The target was a bacterial nucleotidyltransferase.

Target sequence: MAQNPDVRWRQRFENFQQALAQLLGAAELARTRPLSKLEQQGLIQAFEFTHELAWNTLKDFLARRGNTARIYGARDATREAFAADLIEDGQIWMKMLESRNATTHTYDEATADRMTQDILTRYVTEFEKLRDTLNKIGAEEGE

Starting minibinder: SLKEIIKLMRKILKIAIKSKDQIPAIYFFLKVAKLGDEEEAIKKLKRQLEVFKKYYKNGIKITKETVDKVLKEN

Predicted structure:
């Protein structure tokens, strides 16, 4: 069922939007008060999952356009999406990858604080832009 | 500790990826985080991990309602 390229990217995109909604809810809480250390870990996990869905959505969308042979991971997906004007700030998207690679930082207070700040001030905006871009494209292509 | 919490979250997420139940898993993590008590968070995560294992073994989907039951336990 999800083997059709057009259906596959749209299904992945729906899951991305659901994950983003949860991440935005946590981000809104952070605007009303500082997050606890536990809440930071929840935010970080929500970010990592949302990012996983984002780059796989981009991969599936690019596969629909016949560009699948060169995307072996999130870094490839980021480069191809930037070249295709699907994302605007390639530098911030590459920084997301660096943030995810620092797996031990999630129990280091200073690292968790920095990642929390980056999520709230830089990363959620990029996800919202991607959501808007893909919603526009999906609406224009009719389905 | 936060280290133990992270390990438990990762164990649940590993199962959730296989069962395609990541949405309720992340919902659960965010709710557990709001409890504000590390010992209670560990207790809830351990219980939820067992539920995820049991449901996966039996081919039963995890829903928001499923994870809410563990959240409401005392």
């Amino acid at each position: 069922m999800a083997q059709n390229p057009d259906v596959r990217w749209r299904q992945r995109f729906e899951n991305f939007q659901q994950a983003l909604a949860q991440l935005l809810g946590a981000a809104e809480l952070a605007r009303t008060r500082p997050l606890s250390k536990l809440e930071q870990q929840g935010l970080i996990q929500a970010f990592e999952f949302t990012h996983e869905l984002a780059w796989n959505t981009l991969k599936d969308f690019l596969a629909r356009r016949g560009n699948t042979a060169r995307i072996y991971g999130a870094r490839d997906a980021t480069r191809e999406a930037f070249a295709a004007d699907l994302i605007e700030d390639g530098q911030i998207w590459m920084k997301m990858l660096e943030s995810r690679n620092a797996t031990t930082h999630t129990y280091d207070e200073a690292t968790a604080d920095r990642m929390t700040q980056d999520i709230l001030t830089r990363y959620v905006t990029e996800f919202e832009k991607l959501r808007d871009t893909l919603n526009k494209i999906g609406a224009e292509e009719g389905e | 500790s936060l280290k133990e919490i992270i390990k438990l979250m990762r164990k649940i997420l590993k199962i959730a990826i296989k069962s395609k139940d990541q949405i309720p898993a992340i919902y659960f993590f965010l709710k557990v985080a709001k409890l504000g008590d590390e010992e209670e968070a560990i207790k809830k995560l351990k219980r939820q991990l067992e539920v995820f294992k049991k449901y996966y073994k039996n081919g039963i989907k995890i829903t928001k309602e499923t994870v809410d039951k563990v959240l409401k336990e005392n």

All structures and binding effects here were computed, not measured, and could be mistaken.

## Candidate 1: R10A+E38K

In the R10A+E38K variant, the binder's predicted hold on the target was far weaker. In the starting design, our first incumbent, Arg10 on helix 1 hydrogen-bonded to the backbone of target Thr103, and Glu38 on helix 3 rested against target Leu38. With one side chain cut short and the other reversed in charge, the binder could not be placed reliably. Either edit could have been responsible, and neither was kept.

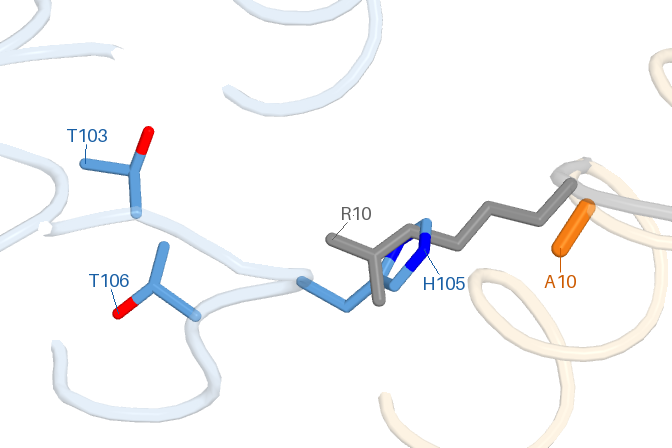
R10A beside target Thr103, His105 and Thr106, with the old side chain in gray, the new one in orange and the target's residues in blue. The close-ups each come from a single predicted structure, whose polar contacts are dashed; the text counts only contacts that most of the models share.

## Candidate 2: A33L

Given A33L, the binder was expected to bind far worse than the incumbent. Its Ala33, on helix 2, had sat against target Leu38 and Glu39, whereas the leucine version found no convincing fit. Alanine's lone methyl group lets helices approach closely, so a larger side chain probably had too little room. Alanine stayed.

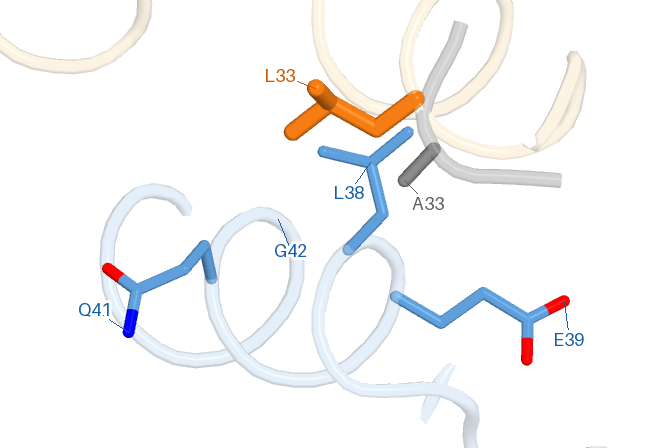
A33L with target Leu38, Glu39, Gln41 and Gly42.

## Candidate 3: I23W+Y27Q

Our calculations indicated that I23W+Y27Q strongly disfavored complex formation. On binder helix 2, Ile23 had nestled against target Gln18, Ala19 and Phe49, while the backbone of binder Tyr27 hydrogen-bonded to target Gln22. No dependable complex emerged after the edits. Tryptophan may have been too bulky, or losing the tyrosine ring may have unsettled the helix, but the effects could not be separated. Both edits were dropped.

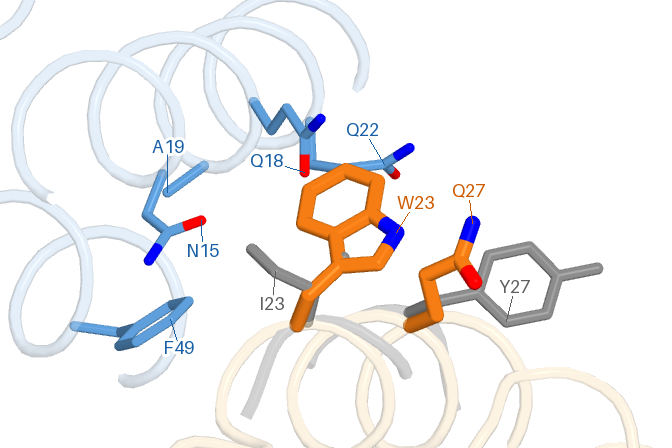
I23W+Y27Q with target Asn15, Gln18, Ala19, Gln22 and Phe49.

## Candidate 4: R10N

Variant R10N was predicted to preserve affinity. The shorter asparagine gave up arginine's hydrogen bond to the backbone of target Thr103 and only grazed target Gln45. That suggested the bond was worth little, as can happen when water is an equally good partner for both groups. With nothing gained, the incumbent stood.

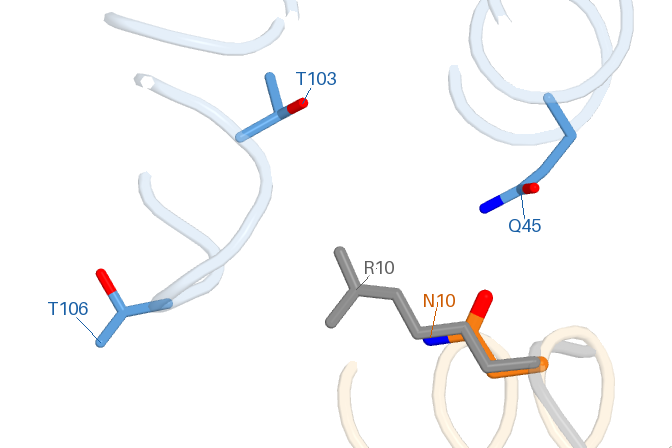
R10N with target Gln45, Thr103 and Thr106.

## Candidate 5: R10Q+A41Y

Set against the incumbent, R10Q+A41Y came out far worse in the calculations. It replaced the arginine that reached target Thr103 and put a large ring on binder helix 3, where Ala41 had just brushed target Leu38. The resulting arrangement was too uncertain to read contacts from. Since position 10 had tolerated asparagine, the tyrosine was the likelier cause, though it was not tested alone. The pair was discarded.

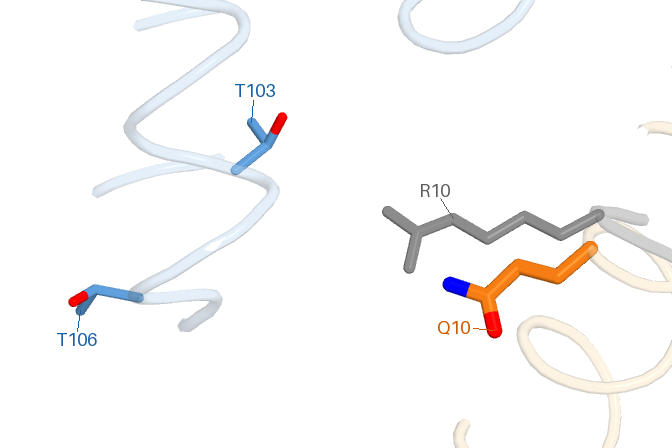
R10Q with target Thr103 and Thr106.

## Candidate 6: L2Y+A41Q

In silico, L2Y+A41Q sharply lowered affinity. Binder Leu2, at the start of helix 1, had lain against target Lys37 and Gln41, and binder Ala41 had lightly touched target Leu38. Both replacements were larger and more polar, and the binder no longer had a well-defined place on the target. Crowding at either site was plausible, and neither edit was carried forward.

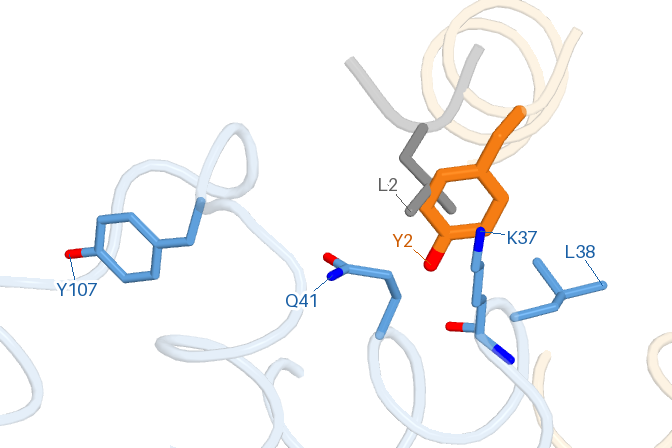
L2Y with target Lys37, Leu38, Gln41 and Tyr107.

## Candidate 7: A41W

With A41W, the binder's modelled grip was much weaker. Alanine's glancing contact with target Leu38 gave way to a complex with no trustworthy geometry, and this time a single edit was responsible. Every candidate that enlarged binder Ala41 had fared badly, suggesting a tight space, either against the target or among the binder's own helices. A residue can make little contact and still need to be small. The incumbent remained.

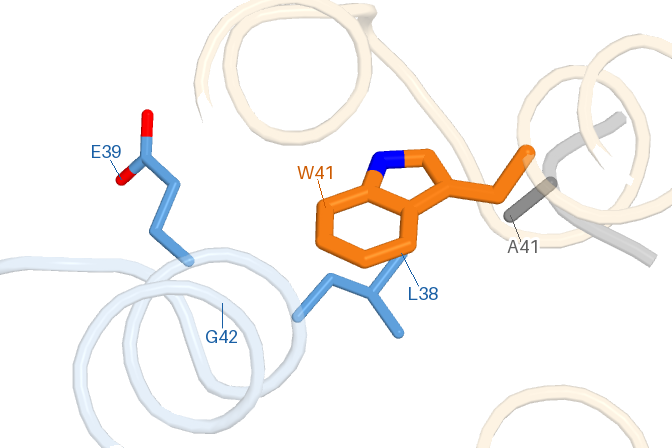
A41W with target Leu38, Glu39 and Gly42.

## Candidate 8: I23T

A binder carrying I23T was predicted to bind far worse. Isoleucine had covered target Gln18, Ala19 and Phe49, but with threonine no clear docking position emerged. Both side chains branch next to the backbone, yet threonine is smaller and carries a hydroxyl, so it probably made a poorer partner for the target's methyl group and aromatic ring. Isoleucine was retained.

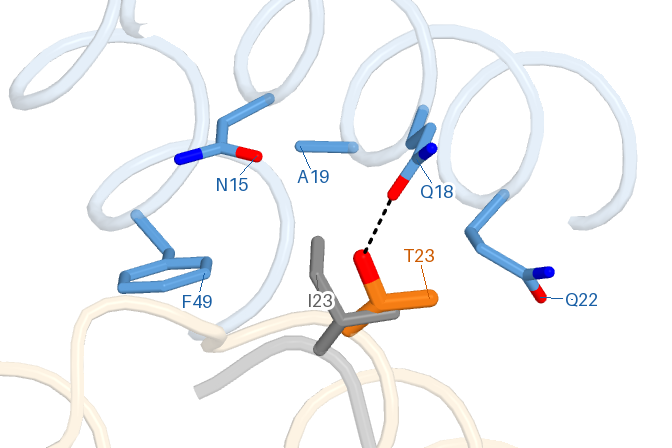
I23T with target Asn15, Gln18, Ala19, Gln22 and Phe49.

## Candidate 9: Y55N

By our calculations, Y55N favored complex formation. Position 55 lay on binder helix 3, and neither tyrosine nor asparagine made lasting contact with the target, so the contacts did not explain the gain. An indirect effect on how the binder's helices settled was one possibility. This candidate became the incumbent.

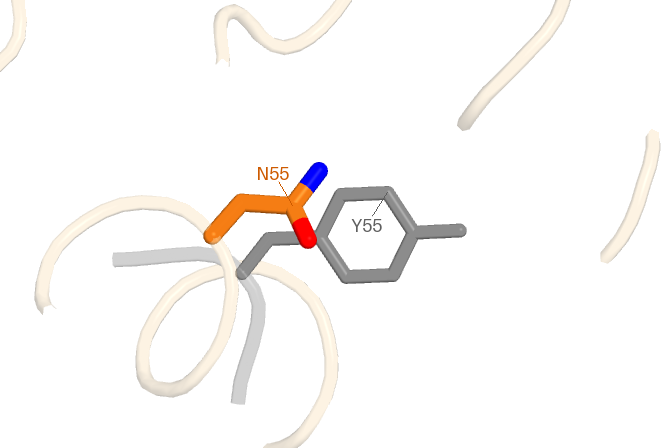
Y55N, with no target residue near enough to be drawn.

## Candidate 10: I23L+I26P

The I23L+I26P variant was computed to leave affinity about where it was. Binder Leu23 only skimmed target Phe49, giving up isoleucine's broader packing and its backbone hydrogen bond to target Gln22. Binder Pro26 kept the contacts Ile26 had made with target Ala46 and Phe49, and added target Ala19 and Gln22.

Elsewhere, binder Gln22 and Tyr27 lost contacts, while helix 1 brought Met9 against target Gly42, and Leu13 and Ala16 against target Phe49. Those gains may have offset the losses and proline's usual cost to a helix. The edits were not kept.

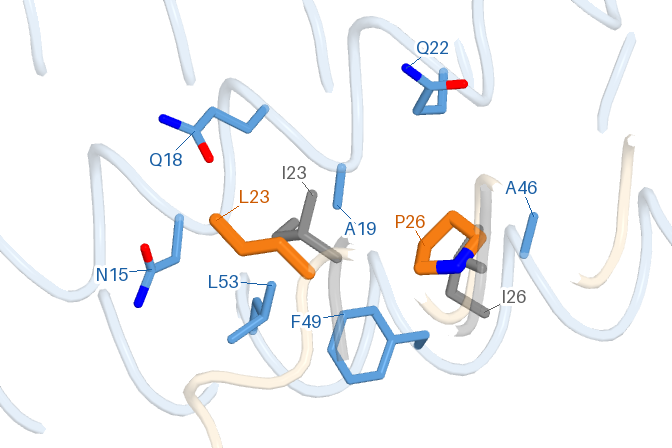
I23L+I26P with target Asn15, Gln18, Ala19, Gln22, Ala46, Phe49 and Leu53.

## Candidate 11: Q22E+I26S

Compared with the incumbent, Q22E+I26S gave better predicted binding. On helix 2, binder Gln22 had leaned on target Phe49, whereas the new glutamate found no consistent partner. Binder Ser26 traded isoleucine's contact with target Phe49 for one with target Ala19, stayed against target Ala46 and hydrogen-bonded to that residue's backbone.

Binder Ile23 also left target Phe49, and binder Tyr27 lost its backbone hydrogen bond. In exchange, binder Leu13 and Ala16 met the Phe49 ring, and binder Ile17 reached target Glu52. A smaller residue at position 26 may have let helix 1 move closer, although neither edit was tested alone. Both joined Y55N in the new incumbent.

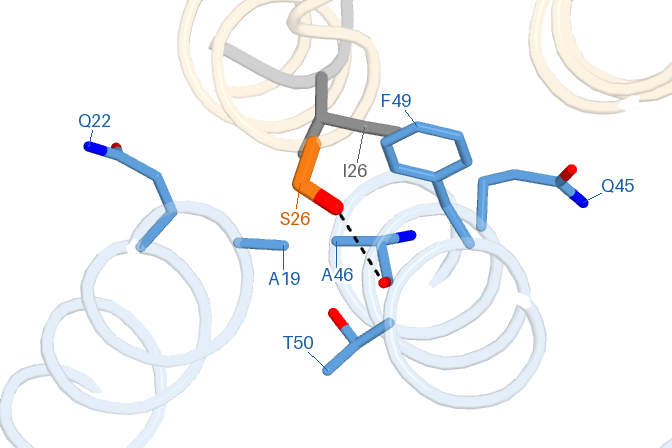
I26S with target Ala19, Gln22, Gln45, Ala46, Phe49 and Thr50.

## Candidate 12: L13K

In silico, L13K raised affinity for the target. Leucine at this helix 1 position had simply rested on target Phe49. Lysine kept that contact while adding a hydrogen bond to target Gln45 and a salt bridge with target Glu48. It probably suited the site because its hydrocarbon stem could cover the ring while its charged tip reached the polar neighbors.

Binder Arg10 also settled against target Thr104, and binder Tyr27 regained its backbone hydrogen bond to target Gln22. The edit was carried forward.

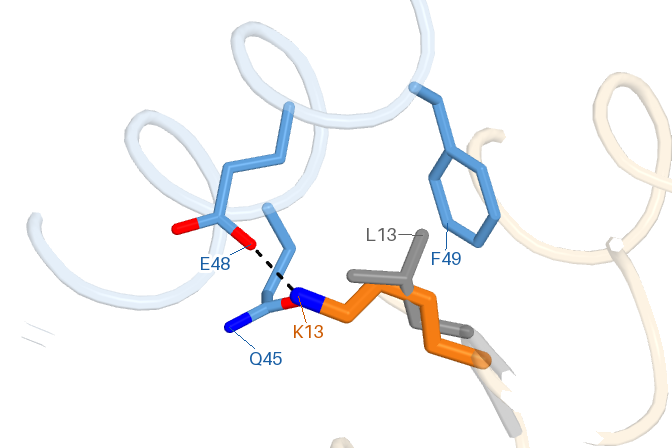
L13K with target Gln45, Glu48 and Phe49.

## Candidate 13: I6A

In the I6A variant, the binder's predicted hold was essentially unchanged. Ile6 on helix 1 had touched target Gln41 and Tyr107, and alanine reached only the tyrosine. Binder Lys13 also lost its hydrogen bond to target Gln45. Neighbors appeared to compensate, with binder Lys3, Met9 and Ile17 meeting target Tyr107, Gln41 and Phe49, respectively. The incumbent kept its isoleucine.

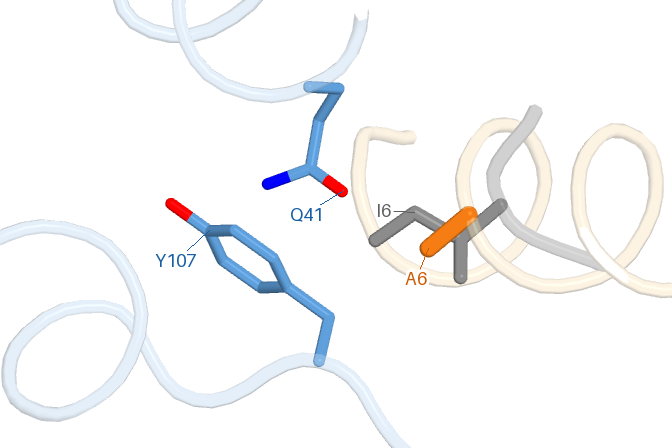
I6A with target Gln41 and Tyr107.

## Candidate 14: K11E

Given K11E, the binder was expected to bind about as well as before. The edit reversed a charge on helix 1, but neither lysine nor glutamate engaged the target in any sustained way, which probably explained the indifference. It was not adopted.

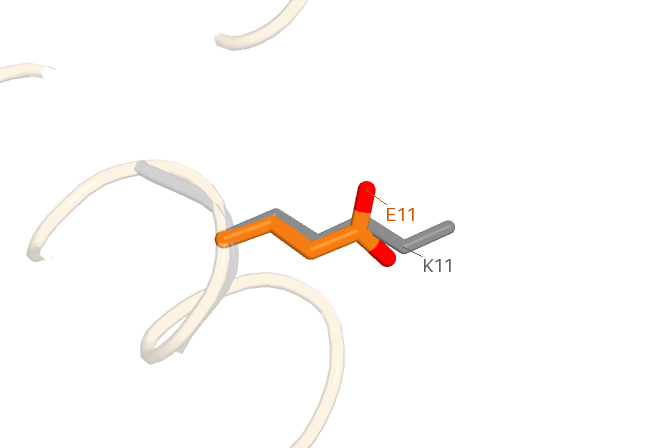
K11E, with no target residue close enough to appear.

## Candidate 15: A33H+G36M

The calculations showed A33H+G36M strongly disfavoring the complex. Binder Ala33 had fitted against target Leu38 and Glu39, but histidine retained only Glu39. In the adjoining binder loop, Gly36 had brushed target Leu38, while methionine made no persistent contact.

Binder Val32 picked up target Leu38 as binder Leu2 lost it, and binder Ile23 lost its backbone hydrogen bond to target Gln22. The outcome echoed A33L and was consistent with crowding at position 33, though losing a flexible loop glycine could also have mattered. Both edits were left behind.

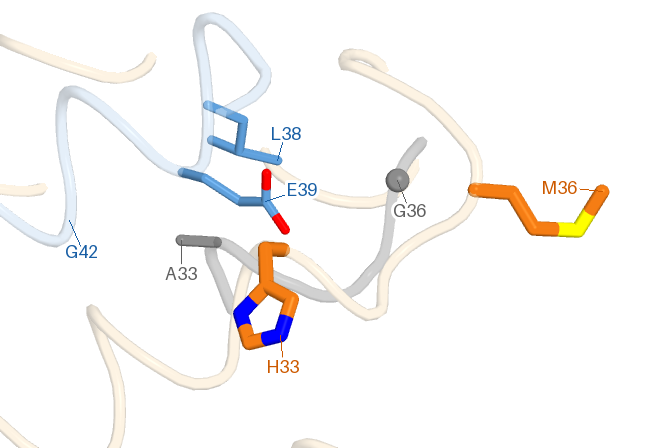
A33H+G36M with target Leu38, Glu39 and Gly42.

## Candidate 16: E22D

Variant E22D was predicted to lower affinity. Although binder Glu22 had lacked a partner when introduced, in the current incumbent it lay against target Phe49 and Leu53. Aspartate, one carbon shorter, met target Asn15 instead, and binder Ile23 came away from target Gln18 and Ala19.

Extra packing along helix 1 did not make up the difference, nor did separating binder Lys20 from the similarly charged target Arg12. Since the edit preserved charge, glutamate's longer reach or greater preference for helices probably mattered. Glutamate stayed.

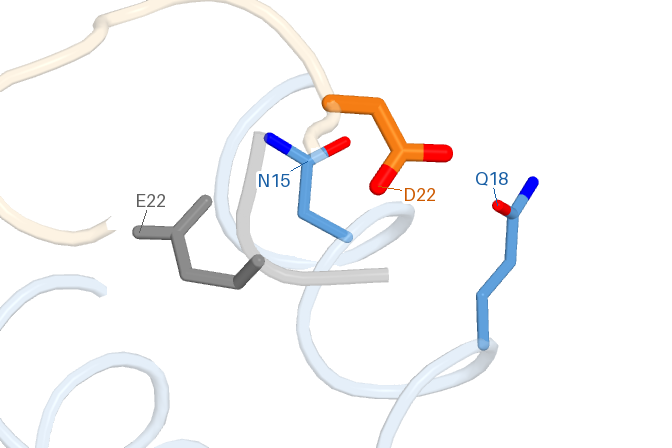
E22D with target Asn15 and Gln18, the old binder overlaid on the new pose.

## Candidate 17: R10H

Next to the incumbent, R10H was roughly equivalent in modelled binding. Binder Arg10 had by now been hydrogen-bonding to the backbones of target Thr103 and Thr104 and resting against the latter. Histidine maintained none of this, suggesting again that these well-formed contacts contributed little overall. The incumbent was unchanged.

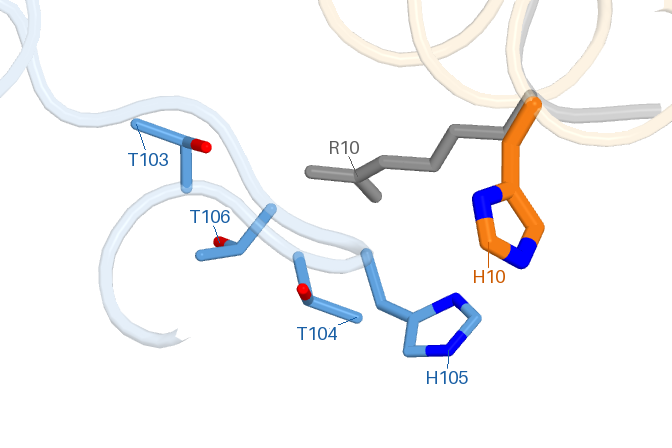
R10H with target Thr103, Thr104, His105 and Thr106.

## Candidate 18: R10F

In silico, R10F did not appreciably alter affinity. Phenylalanine could not reproduce arginine's hydrogen bonds to target Thr103 and Thr104, and made only faint contact with Thr104. With asparagine, histidine and phenylalanine each tolerated alone, binder position 10 appeared permissive. Arginine was retained.

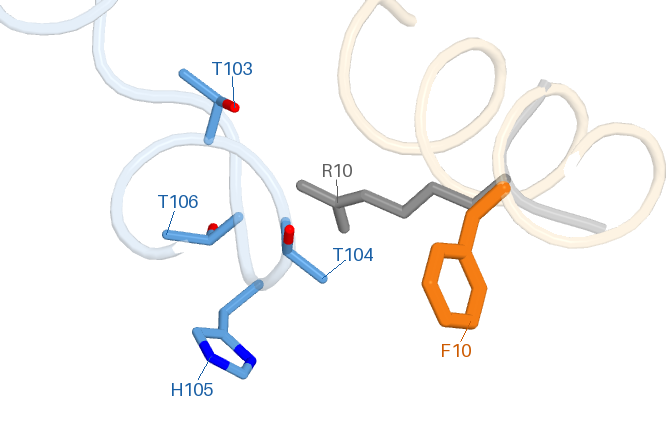
R10F with target Thr103, Thr104, His105 and Thr106.

## The resulting design

The best design was candidate 12, which carried L13K+Q22E+I26S+Y55N. It was predicted to bind far better than the starting design, and its interface was modelled with confidence.

Final sequence: SLKEIIKLMRKIKKIAIKSKDEIPASYFFLKVAKLGDEEEAIKKLKRQLEVFKKNYKNGIKITKETVDKVLKEN

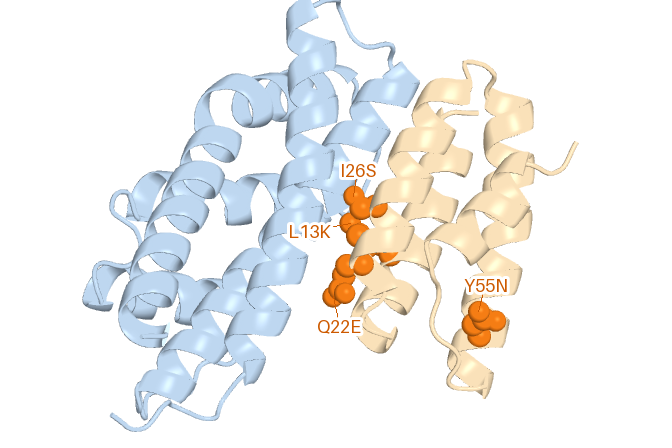
The whole final complex, with the target in pale blue, the binder in pale orange and the side chains that differ from the start as orange spheres.

## What this target wants

The predictions favored a binder whose first two helices surrounded target Phe49, using binder Lys13, Ala16, Glu22, Ala25, Ser26 and Phe29. Position 13 did better with a long, positive side chain that could lie on the ring and reach target Glu48. Position 22 preferred glutamate to aspartate. The small, polar Ser26, which ended up hydrogen-bonded to target Gln22, was favored in combination with Glu22. Away from the interface, Asn55 helped for reasons that remained unclear.

Nonpolar side chains supplied much of the remaining modelled interface. Binder Leu2, Ile5 and Ile6 covered the patch around target Leu38, Gln41 and Tyr107, binder Leu30 lay over target Gly42 and Ala46, and binder Ile23 sat against target Asn15, Gln18 and Ala19. Binder positions 6, 10 and 11 tolerated the single edits tried there.

Above all, the predictions favored keeping a medium-sized hydrophobic residue at binder position 23 and avoiding bulky replacements for binder Ala33 and Ala41, near target Leu38.